# Side-chain chemistry at a nanobody interface with a DUF4148 protein

A surface that mixes charged and nonpolar side chains poses a double problem: a binder must cover the hydrocarbon while offering partners to the polar groups it takes away from water. The target here, a DUF4148 domain-containing protein from Cyanophyceae, presents such a surface on a largely helical site. All structures and binding effects described below come from computation rather than measurement.

Target sequence: MLKYFTFAAVGLSTLMLPMAAQAGELTQREIHQERRIAQGVKSGELNPQELRNLQRREASIAAQRFRFAHNGNGLQPWERRIVNQRLDNVSHSIYKDKHD

Starting nanobody: EVQLVESGGGLVQPGGSLRLSCAASGRTFSMYSMAWFRQAPGQEREFVAGIDWDGGSTLYADSVRGRFTNSRDNSKNTLYLQMNSLRAEDTAVYYCAAKASVFLRFLGRRSEYDYWGQGTLVTVSS

Backbone model:
């Protein structure tokens, strides 16, 4: 069963989307992390170097997810695990950078 | 907080050129993606051009592509819009805008922009 942490935050698409919800979950995590980074900029908690590091990593994750989704078999469970692990690592870095 | 002040607007004949500037003050300018929007009388504010934090990626509305160039100088905290081959339909108040997200996602979306200048009027008339 897929965890839909992001659906409570985003709202409206649940009925359209058994396949799309699974394909869209990683994109929603990316958007959520981009929002956390933007909040850190607005609040002054992130400096320019921290921001560039996080931006580079998040963009790389998005590119990898895109390639996985388009390599012929759609986004496989093991590919989702790779992307989720990288997103988890960035999530930790956002928290740490905003608190150090 | 980022404060934005546009300048360089004026009256110009069709086919002419203008260069708009947007001076930023406050937090580090290089932490923001920037855009130009414009609003003609009776119309909604529309996207013109966007540029990411380092100038490496730009996006243009179809109506201005090839005629307008968006650029930034982070050492001077300034965003520029070079407008060439101006047409009557380019007449509008031009607004500079900044968003805290440095990601290209939604660069053209008005609701993503948190900070706005007061606008500078460009009139293209013969």
């Amino acid at each position: 069963m897929l965890k839909y942490f992001t659906f409570a935050a985003v709202g409206l698409s649940t009925l359209m989307l058994p396949m799309a919800a699974q394909a869209g979950e990683l994109t929603q995590r990316e958007i959520h992390q981009e929002r956390r980074i933007a909040q850190g900029v607005k609040s002054g908690e992130l400096n320019p170097q921290e921001l560039r590091n996080l931006q580079r990593r998040e963009a790389s994750i998005a590119a990898q997810r895109f390639r996985f989704a388009h390599n012929g078999n759609g986004l496989q469970p093991w590919e989702r695990r790779i992307v989720n692990q990288r997103l988890d690592n960035v999530s930790h870095s956002i928290y740490k950078d905003k608190h150090d | 907080e980022v404060q934005l002040v546009e300048s360089g607007g004026g009256l110009v004949q069709p086919g002419g050129s203008l260069r708009l500037s947007c001076a930023a003050s406050g937090r580090t300018f290089s932490m923001y993606s920037m855009a130009w929007f414009r609003q003609a009388p009776g119309q909604e504010r529309e996207f013109v051009a966007g540029i990411d934090w380092d100038g490496g990626s730009t996006l243009y509305a179809d109506s201005v592509r090839g005629r307008f160039t968006n650029s930034r100088d982070n050492s001077k905290n300034t965003l520029y819009l070079q407008m060439n081959s101006l047409r009557a339909e380019d007449t509008a108040v031009y607004y500079c805008a900044a968003k805290a997200s440095v990601f290209l996602r939604f660069l053209g979306r008005r609701s993503e922009y948190d900070y706005w200048g007061q606008g500078t009027l460009v009139t293209v008339s013969s």

Residues are numbered sequentially along each chain, not by an antibody scheme. In the starting model, the binder's CDR1 residues M31 and Y32 rest against target V41, and its CDR2 residue W53 lies against target R52. CDR3 supplies the nonpolar A100, V102 and F103, along with salt bridges from R105 to target E30 and E34, from E112 to target R35, and from D114 to target K42. Each mutant carries one or more swaps in the binder and is compared with the baseline, the best design so far, from which it is made.

## CDR3 along the helical face

The first mutant changes F to M at position 106. All told, it is predicted to bind more weakly. The original phenylalanine only grazes target I31 and R35, yet with methionine the nanobody has no reliable placement on the target. Such faint contacts do not explain the loss.

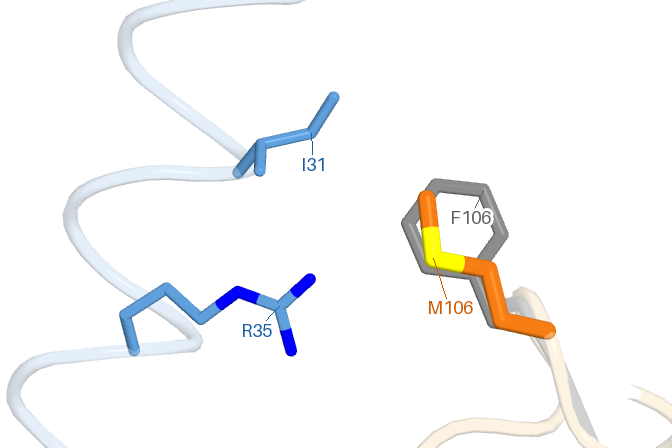
F to M at position 106, laid onto the earlier pose, with the old side chain gray, the new one orange and target I31 and R35 blue. Throughout, dashed lines are the polar contacts of just the one model drawn; a bond that most other predictions lack is treated as absent in the text.

Swapping F to L at position 106 has an unfavorable predicted effect on binding. Leucine preserves nonpolar character at the position next to target I31 and R35, but the binding mode again becomes uncertain. The ring may help shape CDR3 in the starting design, which remains the baseline.

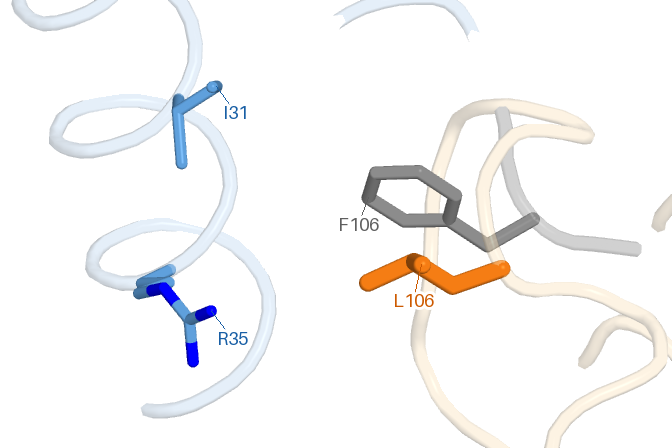
F to L at position 106, beside target I31 and R35.

For the mutant combining R to K at position 27, F to Y at position 103 and F to Y at position 106, the model expects binding to fall. Beforehand, binder R27 hydrogen-bonds to the backbone of target V41 and K42, while binder F103 sits among target E34, I37, Q55 and E58. The swaps are all conservative, but together they leave no dependable complex, and none can be blamed individually.

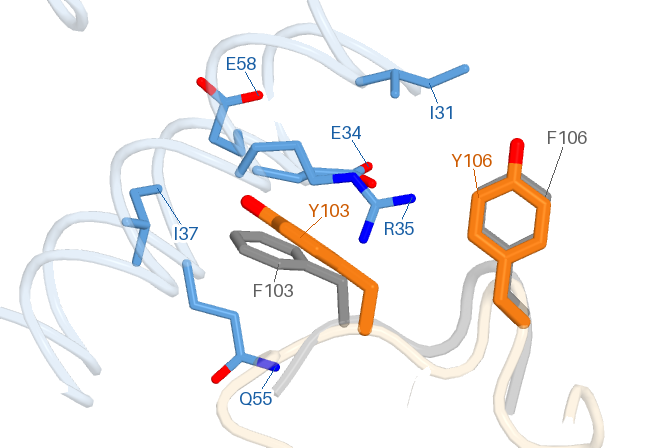
F to Y at positions 103 and 106, with target I31, E34, R35, I37, Q55 and E58.

With R to Y at position 105, the binder is predicted to underperform the baseline. Arginine lies against target I31 and pairs with the carboxylates of target E30 and E34, whereas the tyrosine mutant cannot be positioned with confidence. Tyrosine removes a like-charge approach to target R65, but that relief probably counts for less than the salt bridges it cannot make.

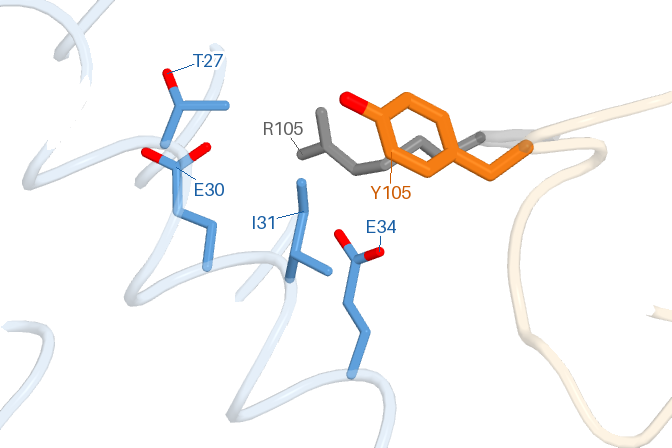
R to Y at position 105, laid onto the earlier pose, with target T27, E30, I31 and E34.

Judged against the baseline, A to F at position 100 gives a looser modelled hold on the target. The alanine methyl fits against target A38, V41 and K42, and no convincing arrangement emerges with phenylalanine. The loop likely runs too close to the helix here to admit a ring.

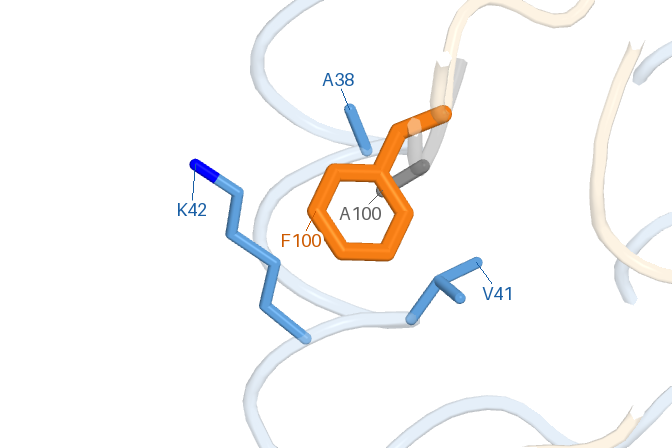
A to F at position 100, facing target A38, V41 and K42.

## The CDR1 and CDR2 contacts

The next mutant changes R to P at position 27. Overall, its computed binding is about the same, and the baseline is kept. Proline gives up the hydrogen bonding to the backbone of target V41 and K42 and makes no lasting contact. Meanwhile, binder Y32 leaves target V41 and binder F106 settles against target I31. The arginine thus appears dispensable, perhaps because water serves that backbone nearly as well.

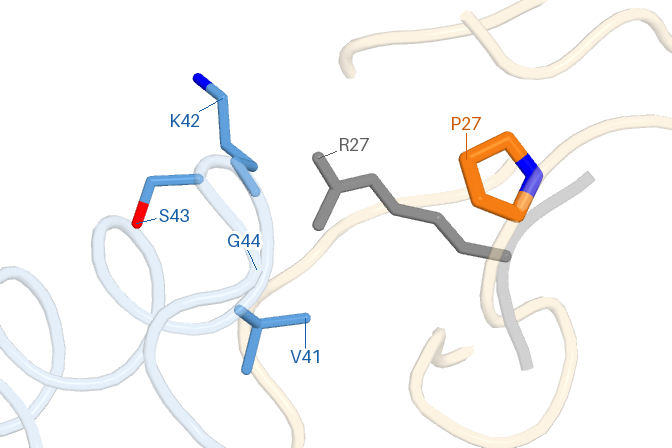
R to P at position 27, near target V41, K42, S43 and G44.

The predicted effect of W to N at position 53 is strongly favorable, and this mutant becomes the baseline. Tryptophan leans on target R52, whereas the much smaller asparagine hydrogen-bonds to target Q55. Binder F106 also closes against target I31. A glutamine amide can both donate and accept hydrogen bonds, so a compact polar partner plausibly suits this spot better than a bulky indole.

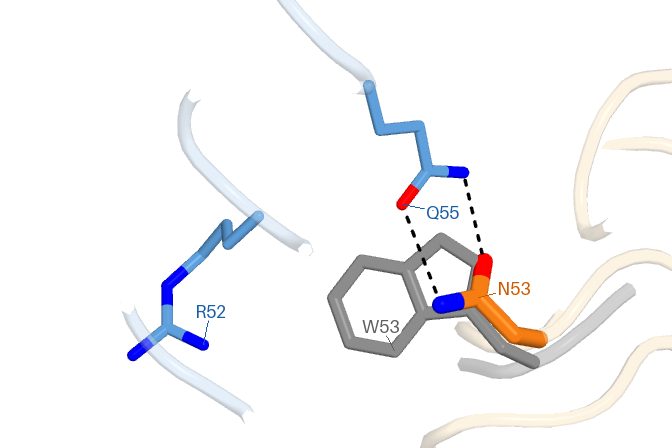
W to N at position 53, with target R52 and Q55.

## CDR3 and its neighbours

For F to Y at position 103, the model expects binding to fall sharply. The ring still meets target E34, Q55 and E58 but loses target I37. Binder N53 also loses its hydrogen bond to target Q55, and binder D52 gains a salt bridge to target K3, outside the main site. The added hydroxyl seems to force a rearrangement for which the new ion pair cannot compensate.

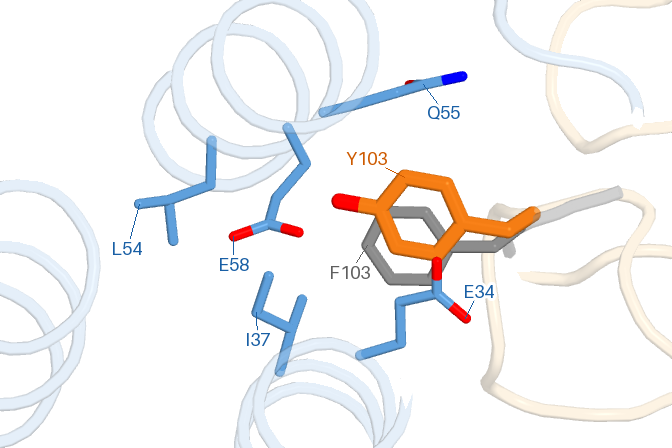
F to Y at position 103, with the old binder laid onto the new pose beside target E34, I37, L54, Q55 and E58.

With Y to D at position 32, A to G at position 100 and F to M at position 103, the binder falls far short of the baseline in predicted affinity. The original residues all pack against the helical face, covering target I37, A38 and V41 among others, and the mutant has no well-defined pose. Lost nonpolar contact is a reasonable explanation, although the swaps cannot be separated here.

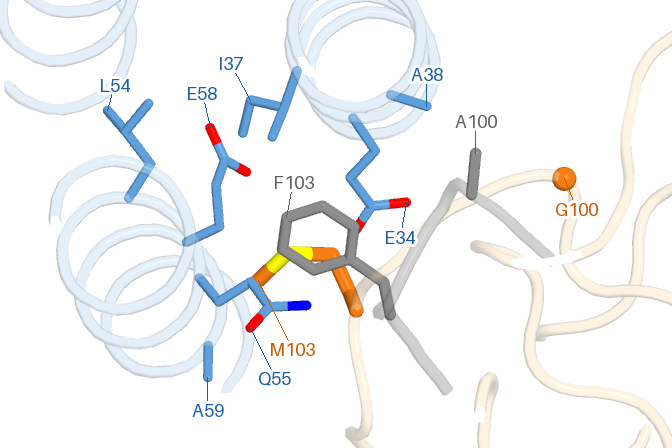
F to M at position 103 and A to G at position 100, with target residues including E34, I37, A38, Q55 and E58.

Relative to the baseline, S to G at position 101 leaves a much looser predicted grip. Serine only brushes target E34 and A38, and glycine is just as marginal against target V41, but the hydrogen bond from binder N53 to target Q55 disappears. Because glycine frees the backbone, the serine may matter mainly for holding the loop in shape.

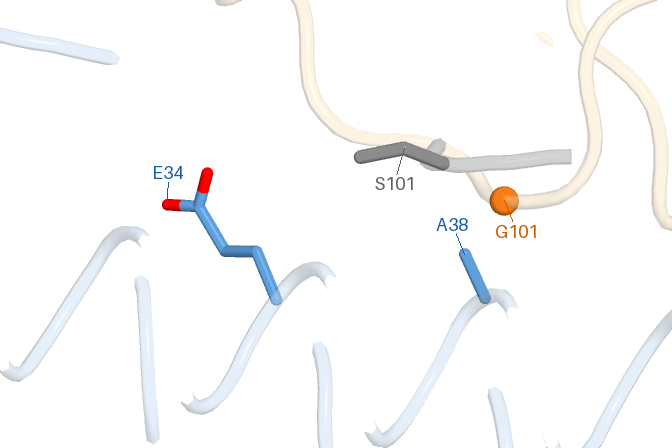
S to G at position 101, near target E34 and A38.

Another mutant changes K to Q at position 99. On balance, it is predicted to bind more strongly, and Q99 joins N53 in the baseline. Neither lysine nor glutamine touches the target consistently, so the effect appears indirect, possibly through the seating of CDR3. Binder M31 gains contact with target L46, and the backbone of binder V102 hydrogen-bonds to target Q55. Binder F106 shifts from target I31 to R35, while binder D114 stops packing against target K42.

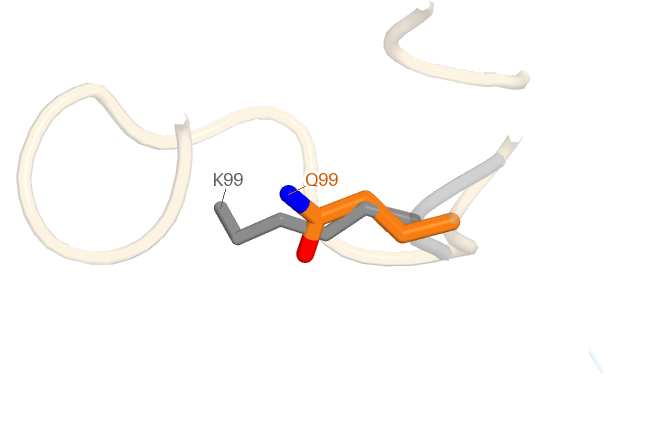
K to Q at position 99, with no target residue close enough to be drawn.

Taken together, Y to N at position 32, R to D at position 105 and F to S at position 106 are computed to be very unfavorable for binding. In the baseline, binder Y32 and F106 rest on target V41 and R35, respectively, and binder R105 pairs with target E30 and E34. The mutant yields no trustworthy complex. Aspartate would probably repel those glutamates, though its share of the loss is not isolated.

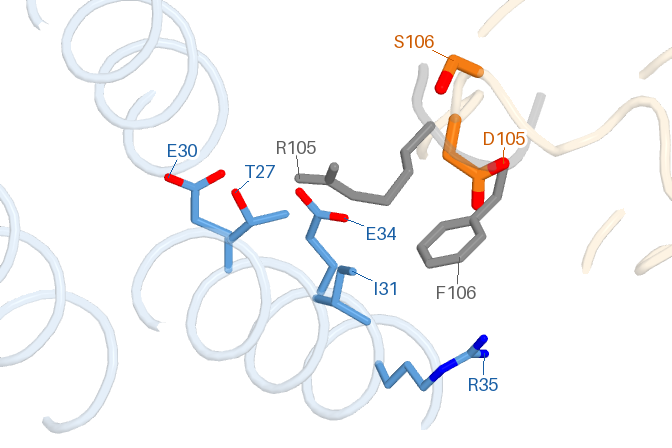
R to D at position 105 and F to S at position 106, laid onto the earlier pose, with target T27, E30, I31, E34 and R35.

For F to M at position 103 alone, binding is expected to drop steeply. Methionine lies against target I31 and E34, abandoning the ring's contacts with target I37, Q55 and E58. The adjacent binder V102 loses both its contact with target L51 and its backbone hydrogen bond to target Q55. A rigid ring apparently anchors this stretch of loop in a way that a flexible chain cannot.

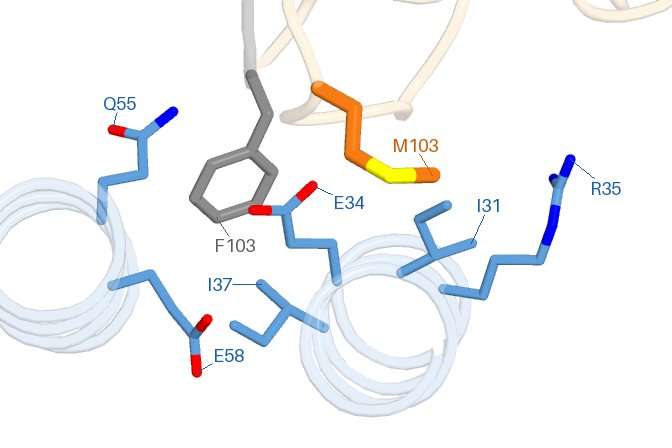
F to M at position 103, among target I31, E34, R35, I37, Q55 and E58.

With F to M at position 106, now alongside N53 and Q99, the binder roughly matches the baseline in predicted binding, and the swap is not retained. Phenylalanine rests on target R35, whereas methionine merely skims target I31. The same swap is harmful in the starting model, which suggests that the ring matters less once the interface has more support elsewhere.

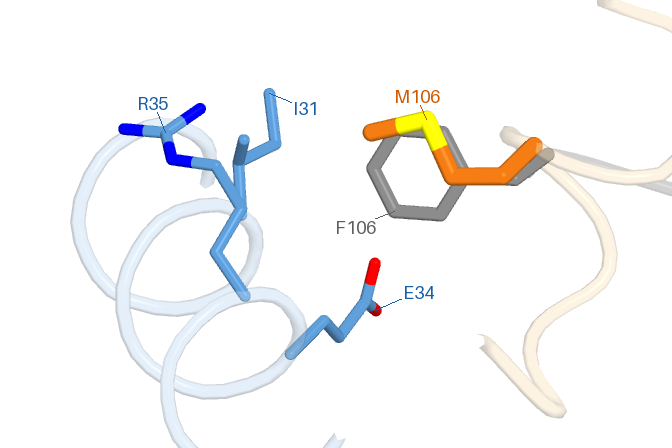
F to M at position 106, beside target I31, E34 and R35.

## Contacts across the three loops

The next mutant combines R to Y at position 27, N to Q at position 53 and F to T at position 106. Judged against the baseline, its modelled hold is firmer, and all three swaps are carried forward. Binder Q53, one methylene longer than asparagine, keeps the hydrogen bond to target Q55 and also reaches target L51. Binder Y27 and T106 make no persistent contact, giving up the target's K42 backbone and R35, respectively, and binder R109 no longer sits near the like charge of target R35. Added packing and reduced repulsion could both contribute, but no single swap can be credited.

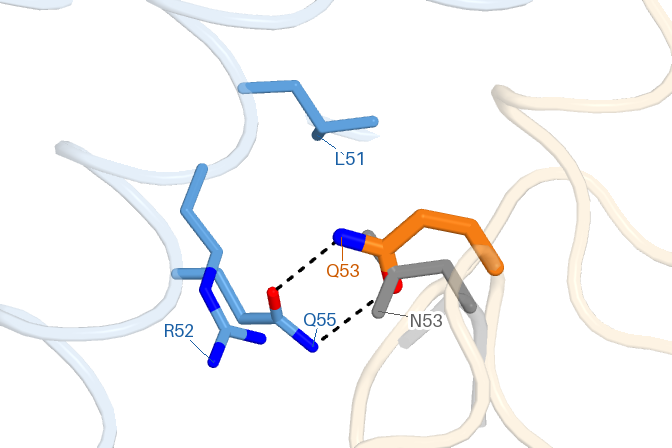
N to Q at position 53, with target L51, R52 and Q55.

The mutant with A to V at position 100 is, all told, predicted to bind far more weakly. Alanine's fit against target A38, V41 and K42 gives way to an uncertain pose. Valine is only modestly larger, but it branches next to the backbone, and together with the phenylalanine result this implies very little spare room.

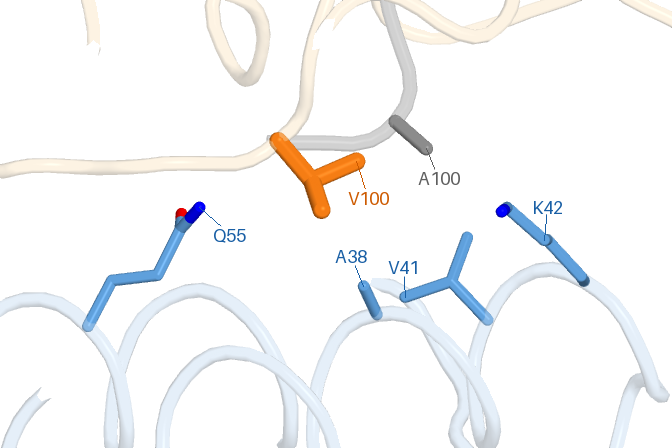
A to V at position 100, facing target A38, V41, K42 and Q55.

The joint effect of Y to I at position 32, D to E at position 54 and A to L at position 100 is predicted to be highly unfavorable. Before the swaps, binder Y32 and A100 both touch target V41, and binder D54 forms a salt bridge with target R52. Afterwards the nanobody cannot be placed reliably. Crowding by leucine would fit the other enlargements at position 100, although the accompanying swaps may also contribute.

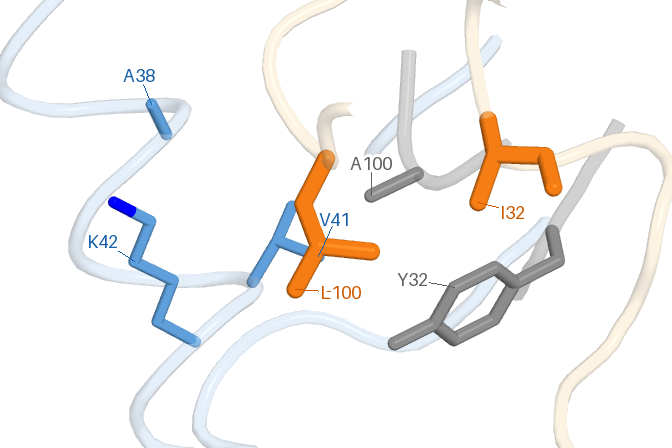
A to L at position 100 and Y to I at position 32, with target A38, V41 and K42.

## The interface as a whole

The best design differs from the start by R to Y at position 27, W to Q at position 53, K to Q at position 99 and F to T at position 106. It is predicted to bind far better than the starting nanobody, and its interface is modelled with confidence.

Final nanobody: EVQLVESGGGLVQPGGSLRLSCAASGYTFSMYSMAWFRQAPGQEREFVAGIDQDGGSTLYADSVRGRFTNSRDNSKNTLYLQMNSLRAEDTAVYYCAAQASVFLRTLGRRSEYDYWGQGTLVTVSS

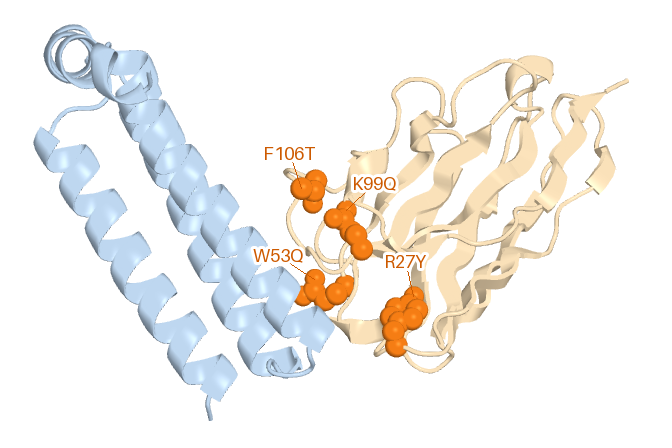
The final complex, with the target pale blue, the binder pale orange and the side chains that differ from the start as orange spheres.

The predictions favor a binder with a closely fitted nonpolar centre: alanine at position 100 against target A38, V41 and K42, and phenylalanine at position 103 against target I37 and its polar neighbours. Binder M31, Y32 and V102 extend this cover over target V41 and L51. Beside it, the models prefer an amide at position 53, which joins binder D52 and the V102 backbone in hydrogen bonding to target Q55. Glutamine is also preferred to lysine at position 99, despite making no steady contact.

Around this centre, the best model keeps complementary charges, with binder R105 facing target E30 and E34, and binder D54, E112 and D114 facing target R52, R35 and K42, respectively. Of these, only R105 is tested on its own. Binder position 27 appears tolerant, as does position 106 once the swaps at 53 and 99 are present. The predictions argue against enlarging the binder's A100, replacing its F103 with tyrosine or methionine, placing glycine at position 101, or giving up the arginine at position 105.